# A nanobody against FAD assembly factor SdhE

The target is FAD assembly factor SdhE from Gammaproteobacteria.

Target sequence: MRELDDLLMRWIETRYDNSTAAEISAFESLLALPDPEISAYLLKRQTPSIEAHGLIVRQILDTDSAG

Starting nanobody, numbered sequentially along the chain: QVQLQESGGGLVQAGGSLRLSCAASGGSFRKLTMAWFRQAPGKAREFAAGIRAFTGATDYEDSVKGRFTISRDNAKNTMYLQMNSLKPEDTAVYYCAAGNNYVTGTLRYEEDYDYWGKGTQVTVSS

Nothing here was measured: all structures and effects on binding are computed predictions.

## CDR1, CDR2 and the surface around the target's I12

With F54I installed in CDR2, the first trial gave a far inferior predicted binder. The original F54 lay against the target's I12, Y16, F27 and L31, whereas the variant could not be placed reliably. Isoleucine is hydrophobic too, but probably cannot cover this patch as a flat ring does.

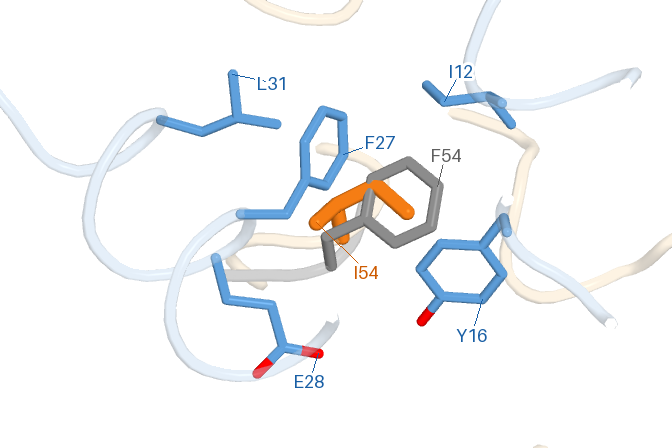
F54I with the target's I12, Y16, F27 and L31, showing the old side chain in gray, the new in orange and target residues in blue. These views use one predicted model apiece and draw its polar contacts as dashes; some don't hold up in repeat predictions, and the text doesn't count them.

The variant combining K31R in CDR1 with N100T in CDR3 was predicted to bind less tightly than the starting design. K31 had touched the target's I12, hydrogen-bonded to its backbone and formed a salt bridge with D17, while N100 had met the target's M9. Arginine preserves the charge, but no dependable pose emerged to show which edit was responsible.

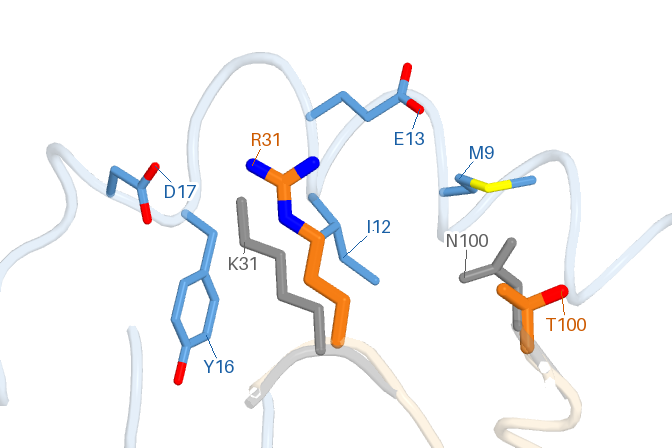
K31R and N100T with the target's M9, I12 and D17.

## CDR3 and the target's N-terminal helix

Together, the CDR3 edits N101F, Y102P and T104F made predicted binding stronger. F101 rested against the target's D5, which N101 had only grazed. P102 kept the tyrosine's contacts with the target's L8, M9 and I12, and touched D5 without the former backbone hydrogen bond, which proline cannot donate. T104 had reached only the target's M1 and D5; F104 extended to L4, D35, I38 and S39 too, retaining the backbone bond to D5 while giving up the side-chain one.

Nearby, the binder's G105 switched its backbone bond from the target's D35 to D5, V103 left the target's L4, and K31 lost its bond to I12. More buried nonpolar surface and a stiffer loop may have outweighed the losses, though no edit can be credited alone. All three were carried forward.

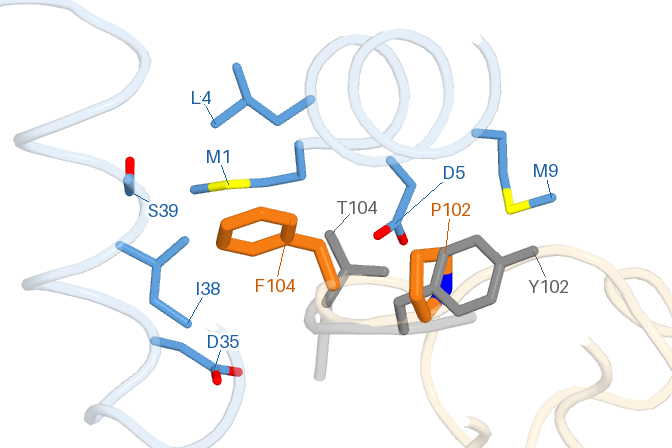
T104F and Y102P with the target's M1, L4, D5, M9, D35, I38 and S39.

With D112E added in CDR3, the nanobody was a superior binder in the prediction. D112 already formed a salt bridge with the target's R2, a role D114 had held at the start, and E112 preserved it. The longer side chain may reach the arginine more comfortably. This became the best design so far.

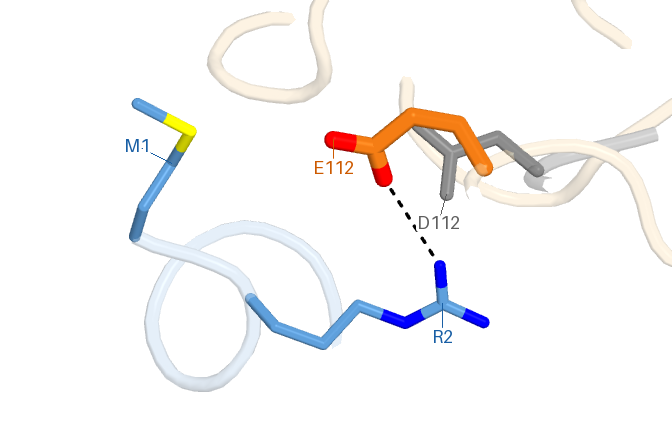
D112E with the target's M1 and R2.

## CDR2 beside the target's L31, and neighboring loops

The variant carrying T55Q in CDR2 with T106D and Y109D in CDR3 was predicted to bind about as tightly as the best design so far. T55 had leaned on the target's L31, which Q55 only brushed. Positions 106 and 109 stayed clear of the target before and after, which may explain why added charge was tolerated. The edits were not kept.

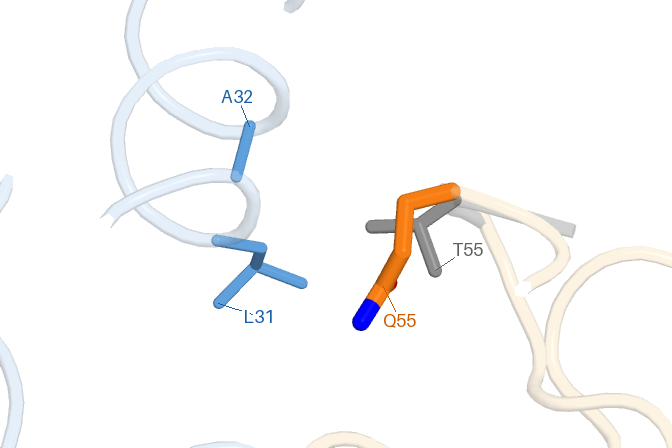
T55Q with the target's L31 and A32.

T55Q and T106D, without Y109D, made predicted binding essentially no different from the best design so far. Again Q55 skimmed the target's L31 and D106 found no lasting partner, so the residue at 109 seemed to matter little. This pair was also set aside.

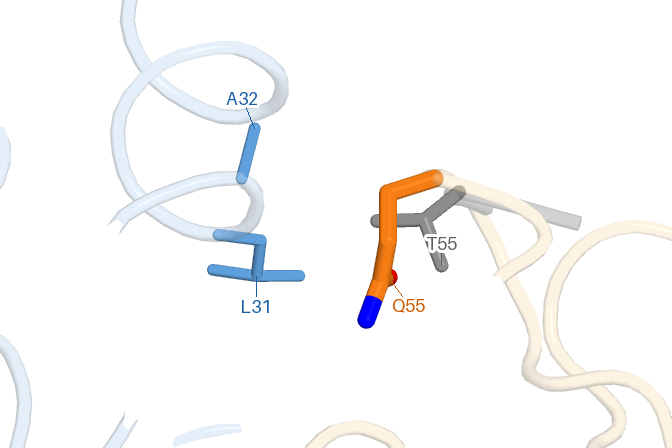
T55Q beside the target's L31 and A32.

With R30K in CDR1 installed alongside T55Q and Y109D, the prediction was a roughly equivalent binder. K30 kept the arginine's contact with the target's Y16 and added a hydrogen bond to it. Q55 now met the target's L31 and A32 and bonded to the backbone of E28, while D109 remained uninvolved. New hydrogen bonds often just replace bonds to water, perhaps why nothing was gained. None of these edits was retained.

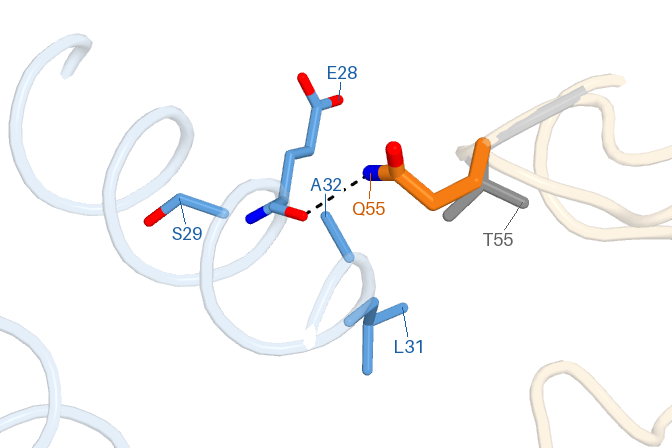
T55Q with the target's E28, L31 and A32.

The variant combining F54Q in CDR2 with F101E and D114W in CDR3 was predicted to bind far less tightly than the best design so far, and its placement was uncertain. Glutamine removed the ring from the target's hydrophobic patch, and glutamate put a negative charge where F101 had met the target's acidic D5. Either could be costly. D114 no longer had a regular partner, but the tryptophan's effect could not be separated.

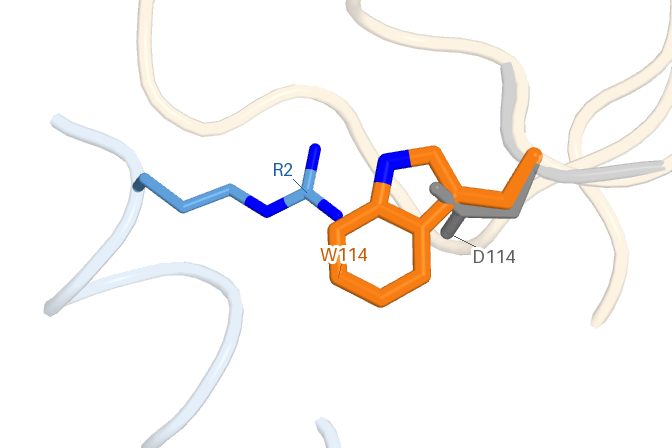
D114W, with the variant laid onto the earlier design's pose, and the target's R2.

T55Q alone made predicted binding weaker. Glutamine touched the target's L31 just as threonine had, so the contacts do not explain the drop. The companion edits in earlier trials may have offset a cost of the longer, more flexible side chain. T55 stayed.

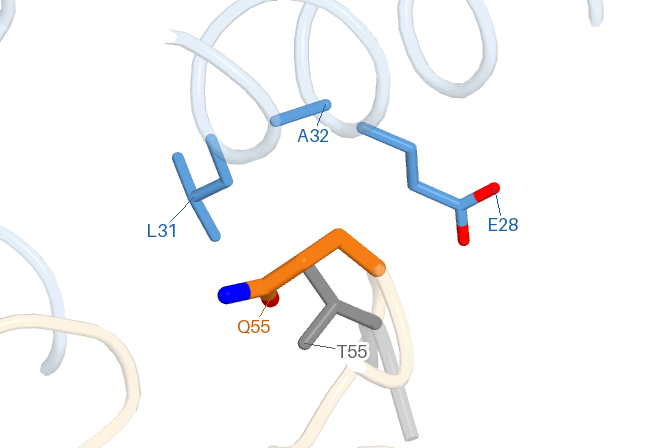
T55Q beside the target's E28, L31 and A32.

With F54L installed, the nanobody was a far inferior predicted binder. Leucine still reached the target's I12, Y16 and F27 but lost L31. As with isoleucine, a smaller aliphatic side chain seemed unable to stand in for the ring.

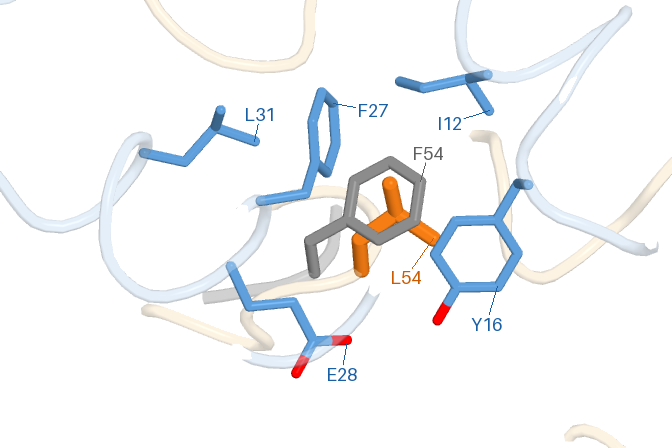
F54L with the target's I12, Y16, F27 and L31.

## The CDR3 loop around the target's D5

The variant with R30I in CDR1 and P102K and F104Y in CDR3 was predicted to bind much less tightly than the best design so far. I30 still touched the target's Y16, but K102 kept only D5, abandoning L8, M9 and I12. Y104 hydrogen-bonded to the target's backbone at D35 and S39, yet lost I38 and the backbone bond to D5.

The binder's F101 moved from D5 to the target's M9, I12 and L31, while V103 lost L31 and G105 lost its bond to D5. The loop apparently rearranged, perhaps because proline no longer constrained it.

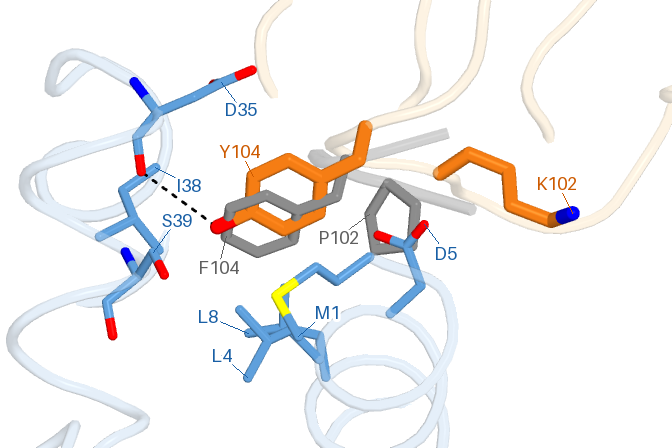
F104Y and P102K with the target's L4, D5, L8, D35, I38 and S39.

F104Y with E112L made predicted binding much weaker, leaving no trustworthy pose. Leucine cannot form the salt bridge that E112 made with the target's R2, and tyrosine brings a hydroxyl into the snug site that F104 occupied. Either change could have contributed.

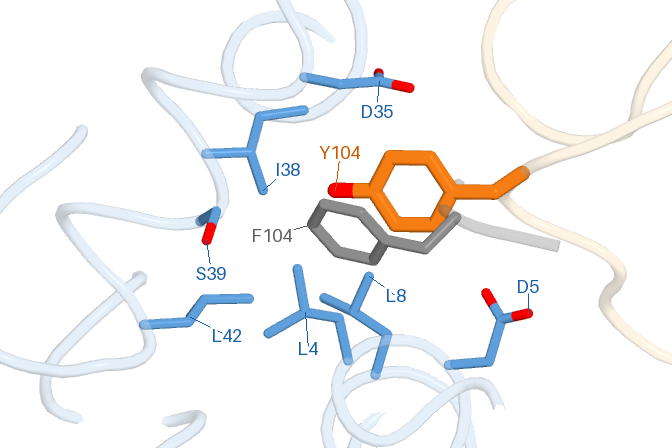
F104Y with the target's L4, D5, D35, I38 and S39.

With F101N, V103T and F104Y installed, the predicted binder was far inferior and could not be positioned with confidence. V103 had rested on the target's L8 and L31 while its backbone bonded to D5. Threonine has valine's shape but, like the other two replacements, is more polar, which probably suited this largely nonpolar surface poorly.

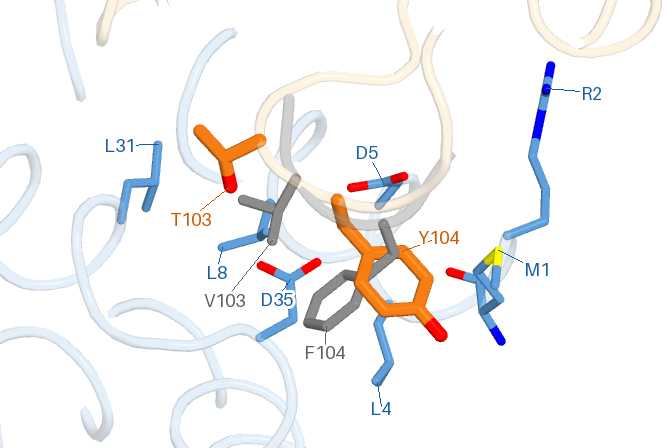
F104Y and V103T, with the variant laid onto the earlier design's pose, and the target's L4, D5, L8, L31 and D35.

The variant pairing F54I with F104S was predicted to bind far less tightly than the best design so far, with no reliable arrangement. Serine is too small to span the target's surface from M1 to S39 as F104 had. However, F54I had been very damaging alone, so this trial said little about position 104.

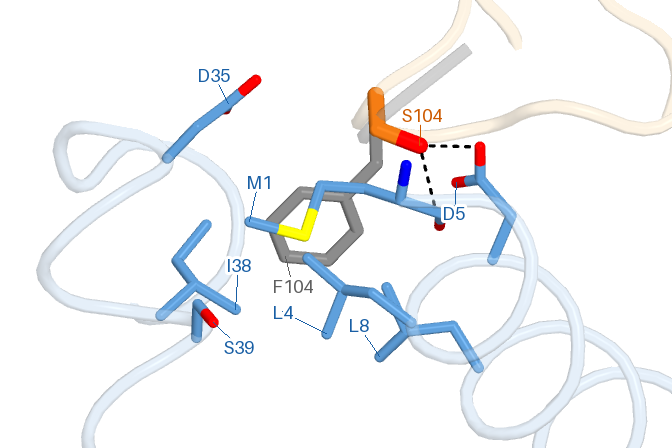
F104S with the target's M1, L4, D5, D35, I38 and S39.

N100H and T106D, both in CDR3, made predicted binding stronger. H100 lay against the target's M9, as asparagine had, and D106 again made no lasting contact. A ring may cover methionine better, but the contacts showed no clear difference and neither edit was tried alone. Both entered the best design so far.

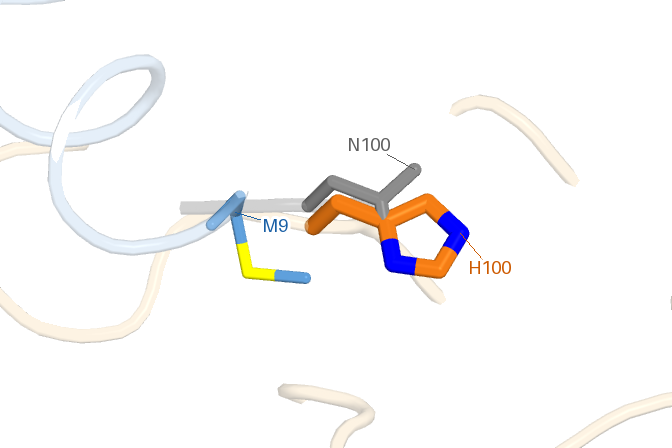
N100H with the target's M9.

With P102Y and E112W installed, the prediction was a far inferior binder. Y102 touched only the target's D5, losing L8, M9 and I12, and W112 gave up the salt bridge to R2. The binder's F101 shifted from D5 to I12 and L31, F104 left S39, and K31 lost a salt bridge with the target's E13. Tyrosine had fitted at 102 in the starting design, so its fit probably depends on the surrounding loop.

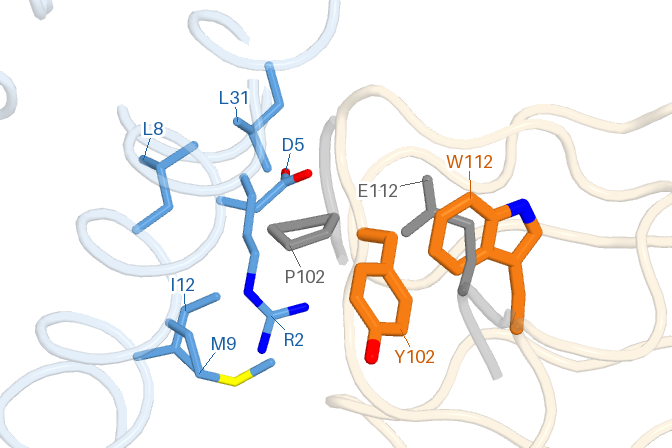
P102Y and E112W with the target's R2, D5, L8, M9 and I12.

The variant carrying F101W and V103I was predicted to bind much less tightly than the best design so far. Both edits enlarged hydrophobic side chains, one beside the target's D5 and the other against L8 and L31. Crowding is plausible, but there was no credible pose in which to check it.

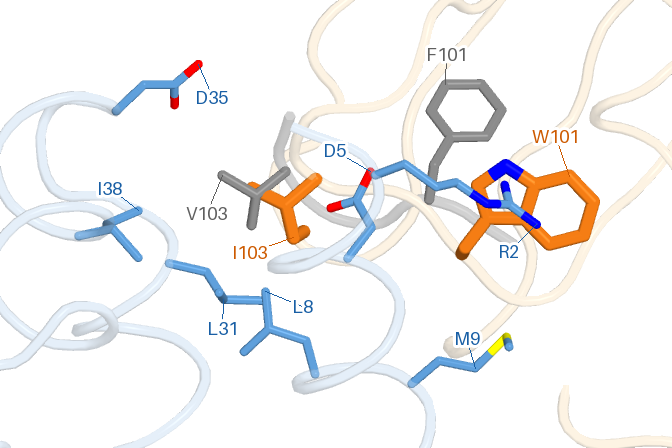
V103I and F101W with the target's D5, L8 and L31.

## Position 54 and the target's hydrophobic patch

F54H with E112L made predicted binding much weaker. Histidine retained the contacts with the target's I12, Y16, F27 and L31, but L112 lost R2, and the binder's K31 lost its salt bridge with D17. The missing charge pairs, a more polar ring in a nonpolar site, or both could account for the decline.

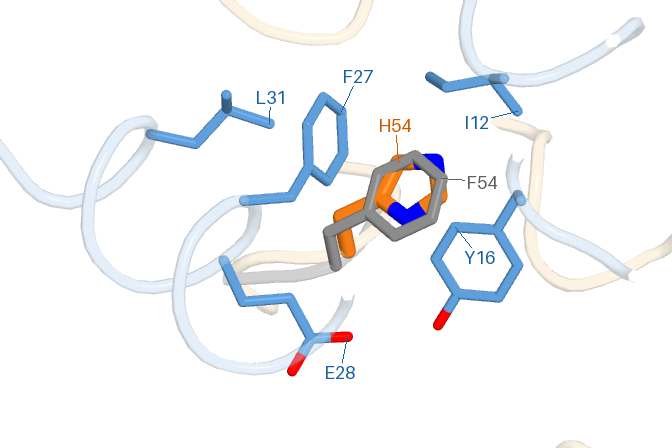
F54H with the target's I12, Y16, F27 and L31.

With F54L installed, this time in the design carrying H100 and D106, the predicted binder was again far inferior. Leucine once more met the target's I12, Y16 and F27 without reaching L31, supporting the idea that this site needs the breadth of phenylalanine.

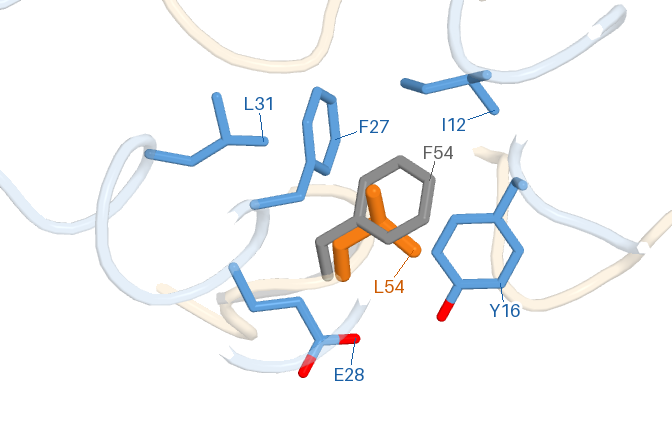
F54L beside the target's I12, Y16, F27 and L31.

## What SdhE wants from a binder

The best design overall carried N100H, N101F, Y102P, T104F, T106D and D112E. It was predicted to bind far better than the starting nanobody, with moderate confidence in the modelled interface.

Final sequence: QVQLQESGGGLVQAGGSLRLSCAASGGSFRKLTMAWFRQAPGKAREFAAGIRAFTGATDYEDSVKGRFTISRDNAKNTMYLQMNSLKPEDTAVYYCAAGHFPVFGDLRYEEEYDYWGKGTQVTVSS

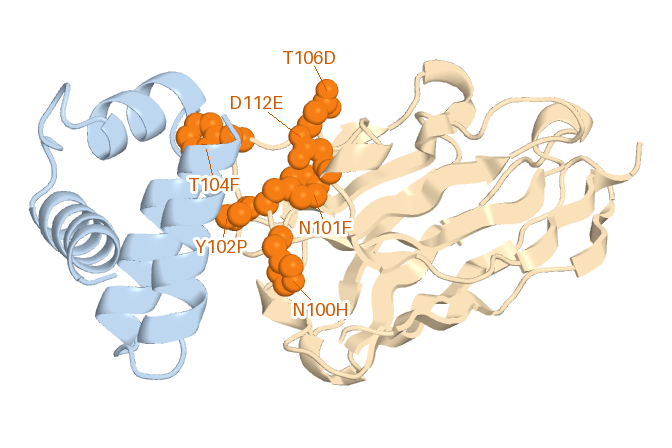
The whole final complex, with the target in pale blue, the binder in pale orange and side chains that differ from the start as orange spheres.

The predictions favor phenylalanine at binder position 54, covering the target's I12, Y16, F27 and L31, with a compact threonine at 55. In CDR3 they favor H100 against the target's M9, then F101, P102, V103 and F104 as a group. This stretch lays nonpolar side chains along the N-terminal helix and across to I38, while the backbone from 103 to 105 hydrogen-bonds to the target's D5.

Around that core, the models favor complementary charges: glutamate at 112 for the target's R2, and the binder's R30 and K31 for the target's acidic D17 and E13. Positions 106 and 109 appear tolerant.

The predictions argue most clearly against smaller aliphatic residues at 54. With less certainty, because those edits came in combinations, they also discourage replacing P102, adding polarity or bulk at 101, 103 and 104, and removing the negative charge at 112.